# Designing a minibinder against an AsnC family transcriptional regulator

The starting design is a helical minibinder of 91 residues that lies across strands and loops of its target, a bacterial AsnC family transcriptional regulator. All structures and outcomes here are computed predictions, untested by experiment.

Target sequence: MAGTDPEAVQPDDGLDAIDRSLIVALQADGRLTYAELGAEVGLSAGGARLRVRRLEERGIVQVVGVTDPLKLGYERMAMLHLSVEGDVQRVADEIGALEGVIYLVVGAGSYDLLVEVIAVNAEALLELINGRIRTIPGVSRCETFSYYNIHTHRFTWGPR

Starting binder: SNPKIKYLKILVRRQQFFALMLQQIYESGDKSEVKRKDMDFYIELAKDIEYEFNKVAEKVKDYPEAKELSKEMKEAFDLAEKYYDEYVANS

This is the structural model for those sequences.
């Protein structure tokens, strides 16, 4: 049988082992990046972020240092699927630091990163994608889905 | 314009994107382990976006735009769940 844990107080809807590990890590150092948290618990930075955000919403943890995405002056947006050769964590950290990156999740399956970008106009959007993101060493594939139909016909969304 | 309303619009578009990705995988008929992982990944993100949306929407519930965006979010999330559930049921 699983060992008895005197700290286990929410057996039915609460926390799995990964959640508990994240809570412990955040209690030890609330300044850990999602990448560092992910490394501690065997998750991607995006997986850690998603779990931490749910814990915050439930009032279980308080995360400091999270960038506030509510300040947005956007006209053009895109979602990027990236494949990365080599150090996925370094690439994710470099991308996440760029102005205009408003959502970054380390993925599984077909690609390594899901990145949402926003810019004030089409020229700025293309410069962010082609000038800053595609040029990061290790980015081997970048598929672009433009919400404003700048780059692709493969993606139509919303009420058509 | 209100930054929270702008953020809610982004969340709706992101949710619509995830619903579309789930739909595309379902309609492809691709039952591979890689695509199943993509489906699991997208539905978890969709759940997180729905939670984040509700938190912010409560703070701007008096804006007429928040009501319309809430309908759009519900439609996108319901669609995401529908395709995920149908995919899993047929796997």
């Amino acid at each position: 049988m699983a060992g008895t844990d005197p700290e286990a107080v929410q057996p039915d809807d609460g926390l799995d082992a990964i959640d508990r590990s994240l809570i412990v890590a955040l209690q030890a150092d609330g300044r850990l990046t999602y990448a560092e948290l992910g490394a501690e618990v065997g998750l991607s930075a995006g997986g850690a972020r998603l779990r931490v955000r749910r814990l915050e919403e439930r009032g279980i943890v308080q995360v400091v240092g999270v960038t506030d995405p509510l300040k947005l002056g956007y006209e053009r947006m895109a979602m990027l699927h990236l494949s990365v050769e080599g150090d996925v964590q370094r690439v994710a950290d470099e991308i996440g630091a760029l102005e205009g990156v408003i959502y970054l999740v380390v993925g599984a399956g077909s690609y390594d990163l899901l990145v949402e970008v926003i810019a004030v106009n089409a020229e700025a959007l293309l410069e962010l994608i082609n000038g800053r993101i595609r040029t990061i060493p290790g980015v081997s594939r970048c598929e672009t889905f433009s919400y404003y139909n700048i780059h692709t016909h493969r993606f139509t969304w919303g009420p058509r | 314009s209100n930054p929270k309303i702008k953020y809610l619009k982004i969340l709706v578009r992101r949710q619509q994107f995830f619903a579309l990705m789930l739909q595309q995988i379902y309609e492809s008929g691709d039952k591979s382990e890689v695509k199943r992982k993509d489906m699991d990944f997208y539905i978890e993100l969709a759940k997180d976006i729905e939670y984040e949306f509700n938190k912010v929407a409560e703070k701007v519930k008096d804006y007429p735009e928040a009501k319309e965006l809430s309908k759009e979010m519900k439609e996108a999330f319901d669609l995401a769940e529908k395709y995920y559930d149908e995919y899993v049921a047929n796997s």

On binder helix 1, Ile10 and Arg13 rest against target Met77, and Arg14 forms a salt bridge with target Glu116. Binder Phe17 meets target Met79, Phe145 and Tyr147, while its neighbour Phe18 covers target Tyr103 and Leu114. On helix 2, Phe41 and Leu45 lie against target Val105, and Asp38 and Tyr42 hydrogen-bond to target Ser110 and His81, respectively.

Each trial edits the parent, meaning the best binder design so far.

## Trial 1: Leu45Glu and Asp48Leu

Introduce Leu45Glu with Asp48Leu and what you get is a steep decline in predicted binding. Binder Leu45 rests on target Val105, whereas Asp48 has no stable contact. The variant cannot be placed reliably. A charge against a hydrophobic patch is the likely problem, though neither edit is tested alone.

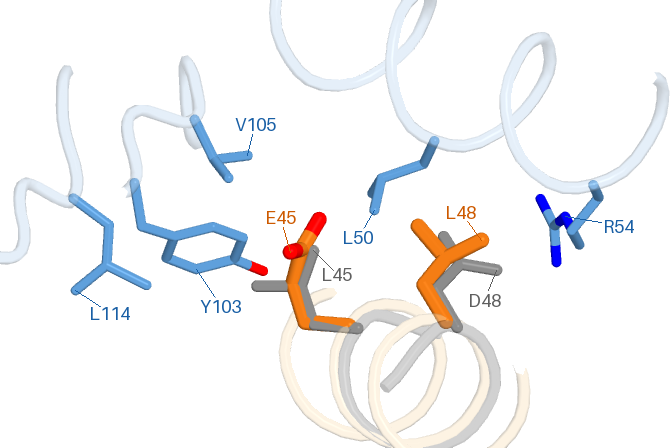
Leu45Glu and Asp48Leu on the parent's pose near target Tyr103, Val105 and Leu114, with old side chains gray, new ones orange and target residues blue. The close-ups each come from a single predicted structure, whose polar contacts are dashed; only those that persist from model to model count as bonds in the text.

## Trial 2: Phe17Ser

Once Phe17Ser is made, binding is expected to fall far below the parent's. No dependable pose remains, probably because small, polar serine cannot fill the ring's place against target Met79, Phe145 and Tyr147.

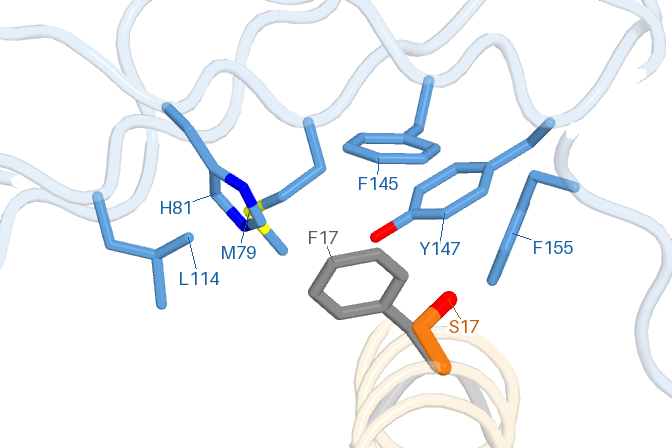
Phe17Ser on the parent's pose, with target Met79, Phe145 and Tyr147.

## Trial 3: Gln24Arg

On this prediction, Gln24Arg would leave binding about the same. The glutamine has no lasting contact, and in a shifted pose the arginine only grazes target Phe145, apparently adding little. The parent is kept.

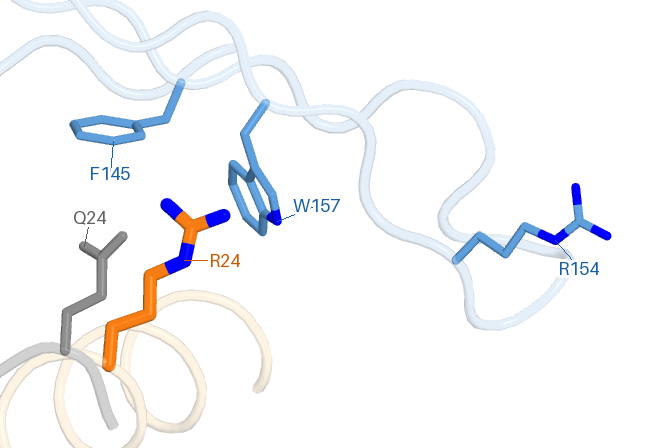
Gln24Arg with target Phe145, Arg154 and Trp157.

## Trial 4: Phe17Gln and Glu52Gln

With Phe17Gln and Glu52Gln in place, the target is predicted to be engaged far worse, and the pose becomes uncertain. Binder Glu52 has no regular target partner, so suspicion falls on replacing the Phe17 ring with another polar group.

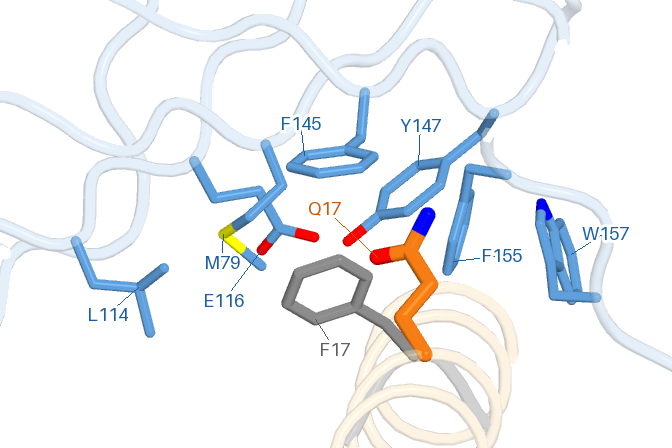
Phe17Gln on the parent's pose, with target Met79, Phe145 and Tyr147.

## Trial 5: Arg13Val

What Arg13Val does is boost predicted binding. Valine keeps the contact with target Met77 and adds target Tyr147, suggesting that a compact hydrophobic side chain suits this patch. The pose shifts, binder Lys6 gains a salt bridge to target Glu75, and binder Arg14 now also presses against target Glu116. This variant becomes the parent.

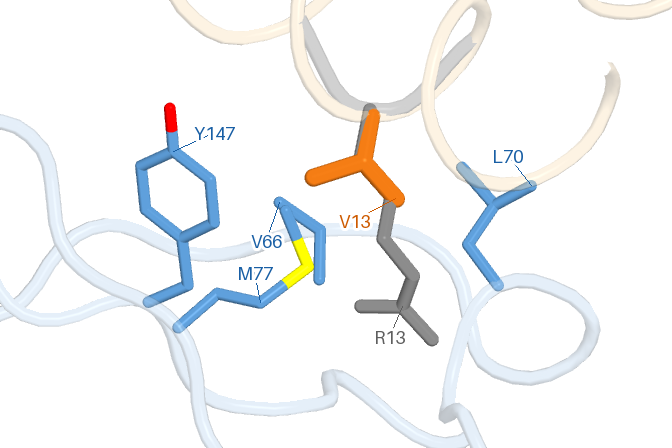
Arg13Val with target Val66, Met77 and Tyr147, the old binder overlaid on the new pose.

## Trial 6: Val13Asn and Ala66Val

Introduce Val13Asn with Ala66Val and modelled binding drops sharply, leaving no trustworthy pose. Polar asparagine plausibly suits target Met77 and Tyr147 less well than valine. Binder Ala66 makes no consistent contact, but its edit could also contribute.

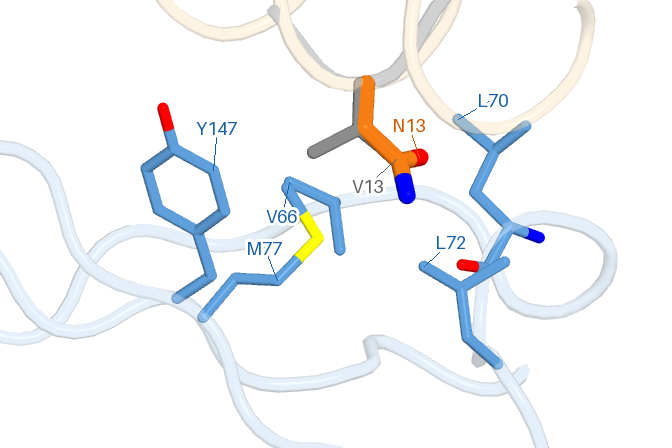
Val13Asn on the parent's pose, with target Val66, Met77 and Tyr147.

## Trial 7: Lys6Ala and Glu72Arg

Once Lys6Ala and Glu72Arg are made, binding is expected to decrease. Binder position 6 trades its salt bridge with target Glu75 for a faint touch on Asp68, and binder position 72 brushes target Arg154 instead of Thr67. The pose shifts, and binder Phe41 leaves target Gly107. The lost charge pair is a plausible cause, though not an isolated one.

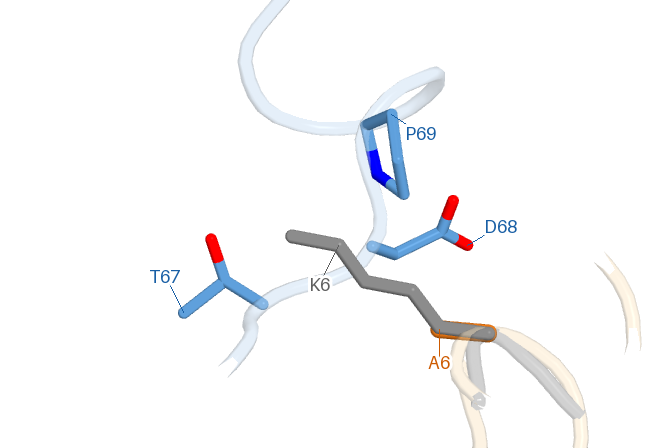
Lys6Ala with target Thr67, Asp68 and Pro69, the old binder overlaid on the new pose.

## Trial 8: Val34Glu and Arg36Lys

On this prediction, Val34Glu with Arg36Lys would make binding weaker. The glutamate sits against target Ser110, which valine only skims, and binder position 36 has no firm contact either way. However, the binder moves and its Lys6 loses the bridge to target Glu75, which may outweigh the local gain.

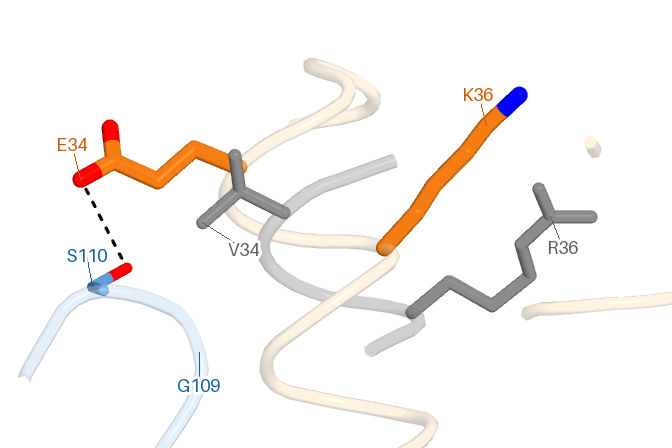
Val34Glu and Arg36Lys with target Gly109 and Ser110.

## Trial 9: Phe17His

With Phe17His in place, computed binding is far worse than the parent's, and no clear pose emerges. The parent's Phe17 contacts target Met79, His81, Phe145 and Tyr147. Histidine is aromatic but smaller and more polar, so a ring alone seems insufficient.

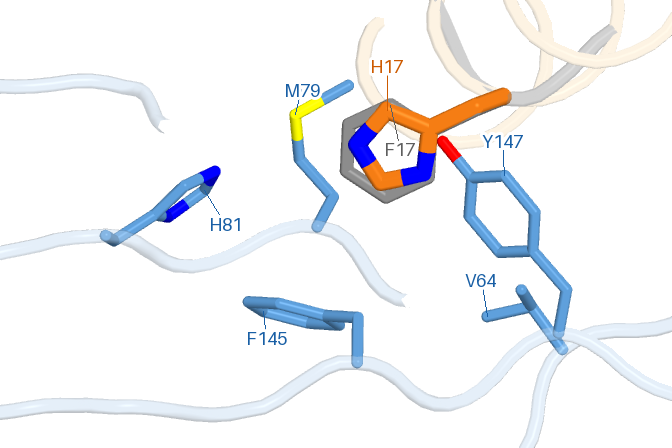
Phe17His on the parent's pose, with target Met79, His81, Phe145 and Tyr147.

## Trial 10: Arg14Val and Phe41Arg

What Arg14Val and Phe41Arg do together is greatly reduce predicted binding, leaving the pose unresolved. Valine cannot keep the salt bridge to target Glu116, and arginine brings charge where the phenyl ring lies on target Val105, Gly107, Ala108 and Leu114. Either could be responsible.

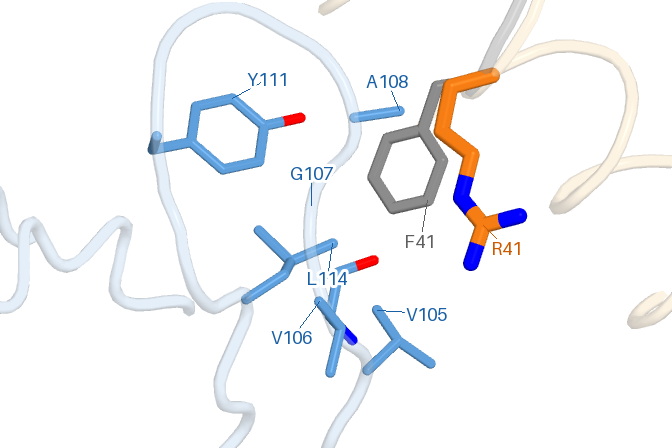
Phe41Arg on the parent's pose, with target Val105, Gly107, Ala108 and Leu114.

## Trial 11: Lys9Arg and Phe18Trp

Introduce Lys9Arg with Phe18Trp and you get a large predicted loss of binding, with no reliable placement. In the parent, Lys9 leans on target Leu72, and Phe18 on target Tyr103 and Leu114. Both edits keep the chemical class but add bulk, so crowding at either site is possible.

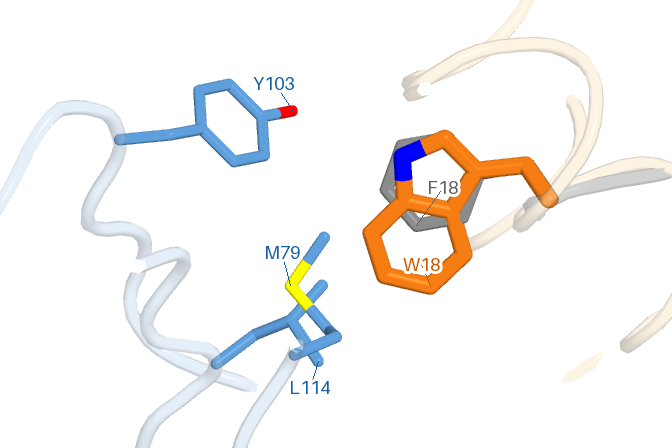
Phe18Trp on the parent's pose, with target Met79, Tyr103 and Leu114.

## Trial 12: Arg14Glu

Once Arg14Glu is made, binding is expected to decrease steeply. The arginine lies against target Tyr103 and pairs with target Glu116. Glutamate would turn that attraction into repulsion, which probably explains why no convincing pose is found.

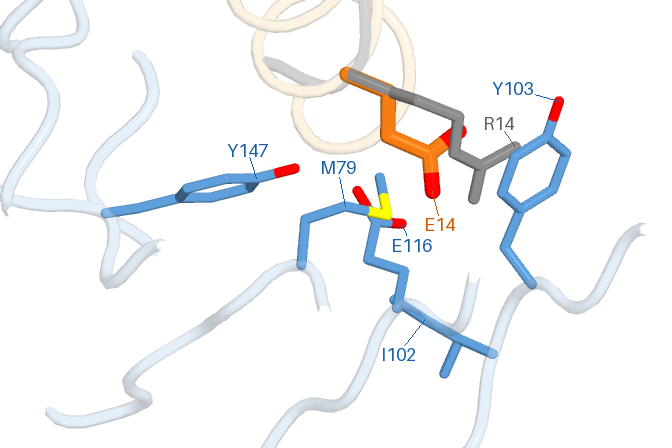
Arg14Glu on the parent's pose, with target Tyr103 and Glu116.

## Trial 13: Tyr42Arg

On this prediction, Tyr42Arg would make binding much weaker, and the binder's position is left in doubt. The tyrosine hydrogen-bonds to target His81. Arginine can donate hydrogen bonds too, but its shape and charge apparently make it a poor substitute.

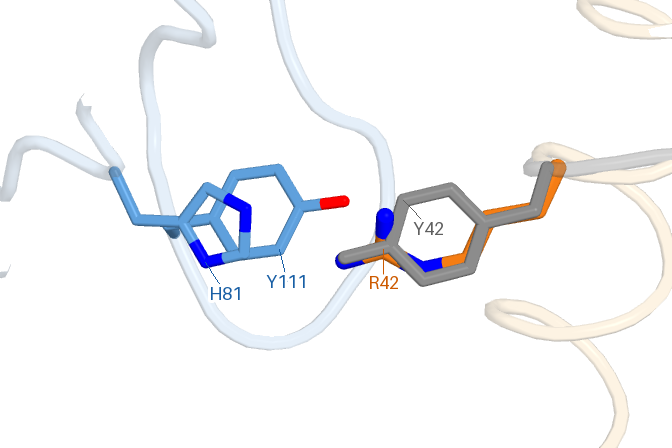
Tyr42Arg on the parent's pose, with target His81 and Tyr111.

## Trial 14: Ile49Arg

With Ile49Arg in place, the target is predicted to be engaged less well. Arginine hydrogen-bonds to target Tyr103, which isoleucine hardly reaches. Yet as the pose shifts, binder Lys6 loses its bridge to target Glu75, and binder Arg14 and Phe18 lose packing against target Glu116 and Leu114, respectively. The new bond seems not to repay these losses.

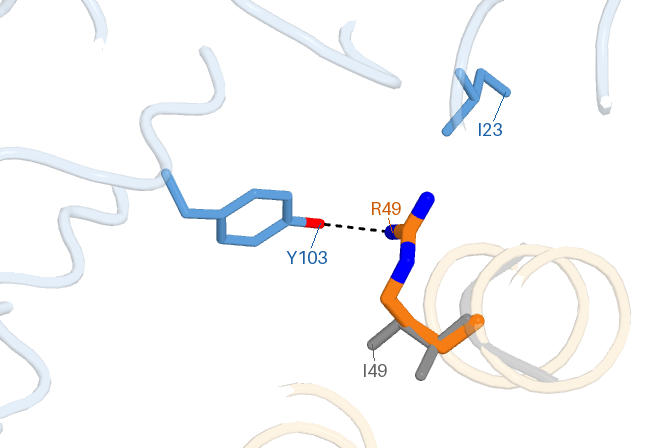
Ile49Arg with target Ile23 and Tyr103, the old binder overlaid on the new pose.

## Trial 15: Leu20Ser

What Leu20Ser does is reduce modelled binding. The leucine lightly touches target Val64 and Gly65, while the serine, in an altered pose, meets target Phe155 and Trp157. The cost may lie elsewhere, since binder Lys6 again loses its bridge to target Glu75.

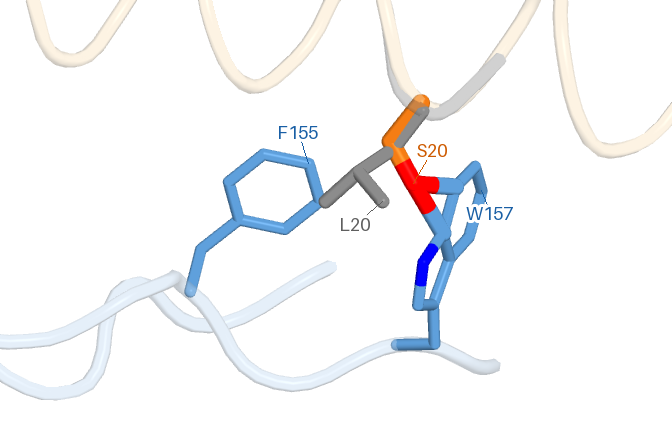
Leu20Ser with target Phe155 and Trp157, the old binder overlaid on the new pose.

## Trial 16: Arg14Trp and Ile49Ser

Introduce Arg14Trp with Ile49Ser and predicted binding declines severely, with no well-defined pose. Binder Ile49 only grazes target Tyr103, so the likelier cause is the bulky, neutral tryptophan, which cannot form a salt bridge with target Glu116.

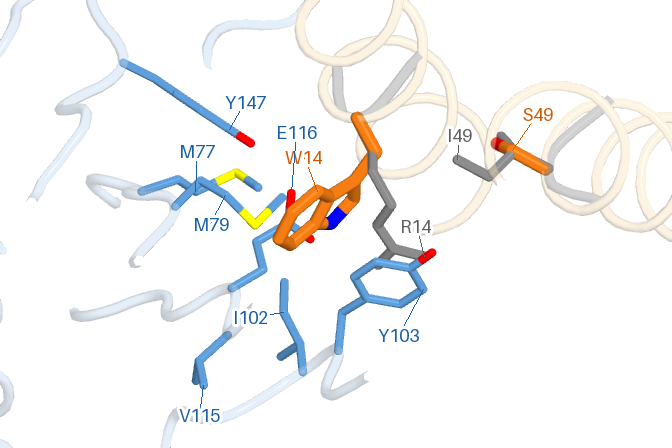
Arg14Trp and Ile49Ser on the parent's pose, with target Tyr103 and Glu116.

## Trial 17: Phe41Met

Once Phe41Met is made, binding is expected to increase. Methionine retains contact with target Ala108 and Leu114, gives up Val105 and Gly107, and reaches Gly109. The pose adjusts, bringing binder Val13 against target Thr67. A flexible hydrophobic chain may follow the target's loop better than a rigid ring. This variant becomes the parent.

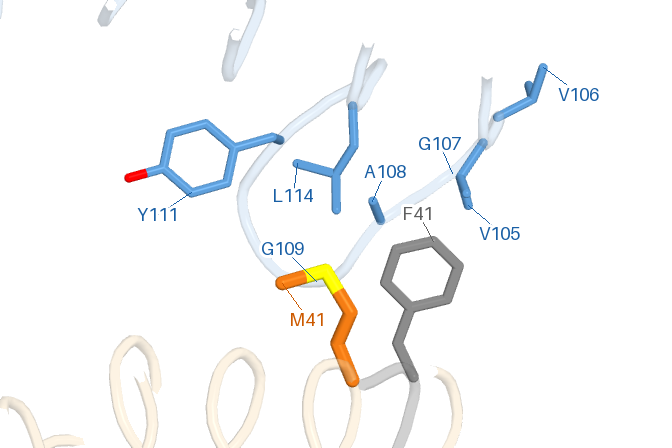
Phe41Met with target Val105, Ala108, Gly109 and Leu114.

## Trial 18: Glu50Lys and Tyr51Ala

On this prediction, Glu50Lys with Tyr51Ala would make binding stronger. Neither position holds a stable target contact before or after, and binder Val13 loses its contact with target Thr67, so the contacts do not explain the gain. Both edits are kept.

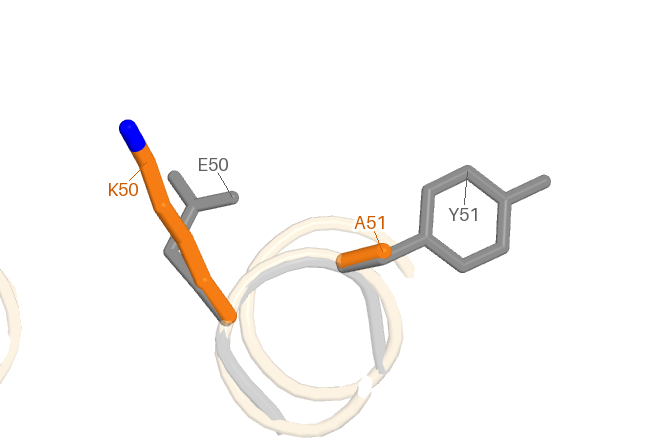
Glu50Lys and Tyr51Ala, with no target residue near enough to draw.

## The design with Arg13Val, Phe41Met, Glu50Lys and Tyr51Ala

The best design overall carries these four edits and is predicted to bind far better than the start, with a confidently modelled interface.

Final binder: SNPKIKYLKILVVRQQFFALMLQQIYESGDKSEVKRKDMDMYIELAKDIKAEFNKVAEKVKDYPEAKELSKEMKEAFDLAEKYYDEYVANS

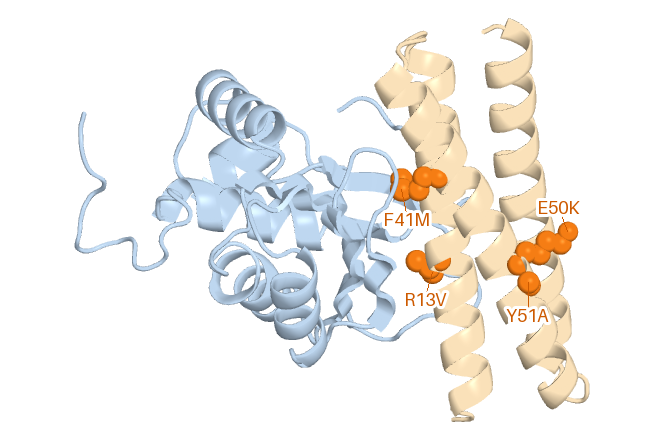
The final complex, with the target pale blue, the binder pale orange and side chains that differ from the start as orange spheres.

## What this target wants from a binder

On binder helix 1, the predictions favor phenylalanine at 17 against target Met79, Phe145 and Tyr147, arginine at 14 opposite target Glu116, and a compact hydrophobic residue at 13 beside target Met77. On helix 2, they favor methionine at 41 along target Ala108 and Gly109, and tyrosine at 42 for target His81.

Paired edits suggest, less firmly, keeping binder Phe18 and Leu45 on the target's hydrophobic strand surface. Binder Lys6 also looks worth keeping, since losing its bridge to target Glu75 repeatedly accompanies weaker predicted binding. Binder Asp38 hydrogen-bonds to target Ser110 in both the starting and final designs, but is never edited.

The predictions argue against polar replacements at binder position 17, charge reversal at 14, arginine at 42 and, probably, charge at 41 or 45. They also disfavor gaining a local contact at the price of established ones elsewhere, so judge each edit across the whole interface.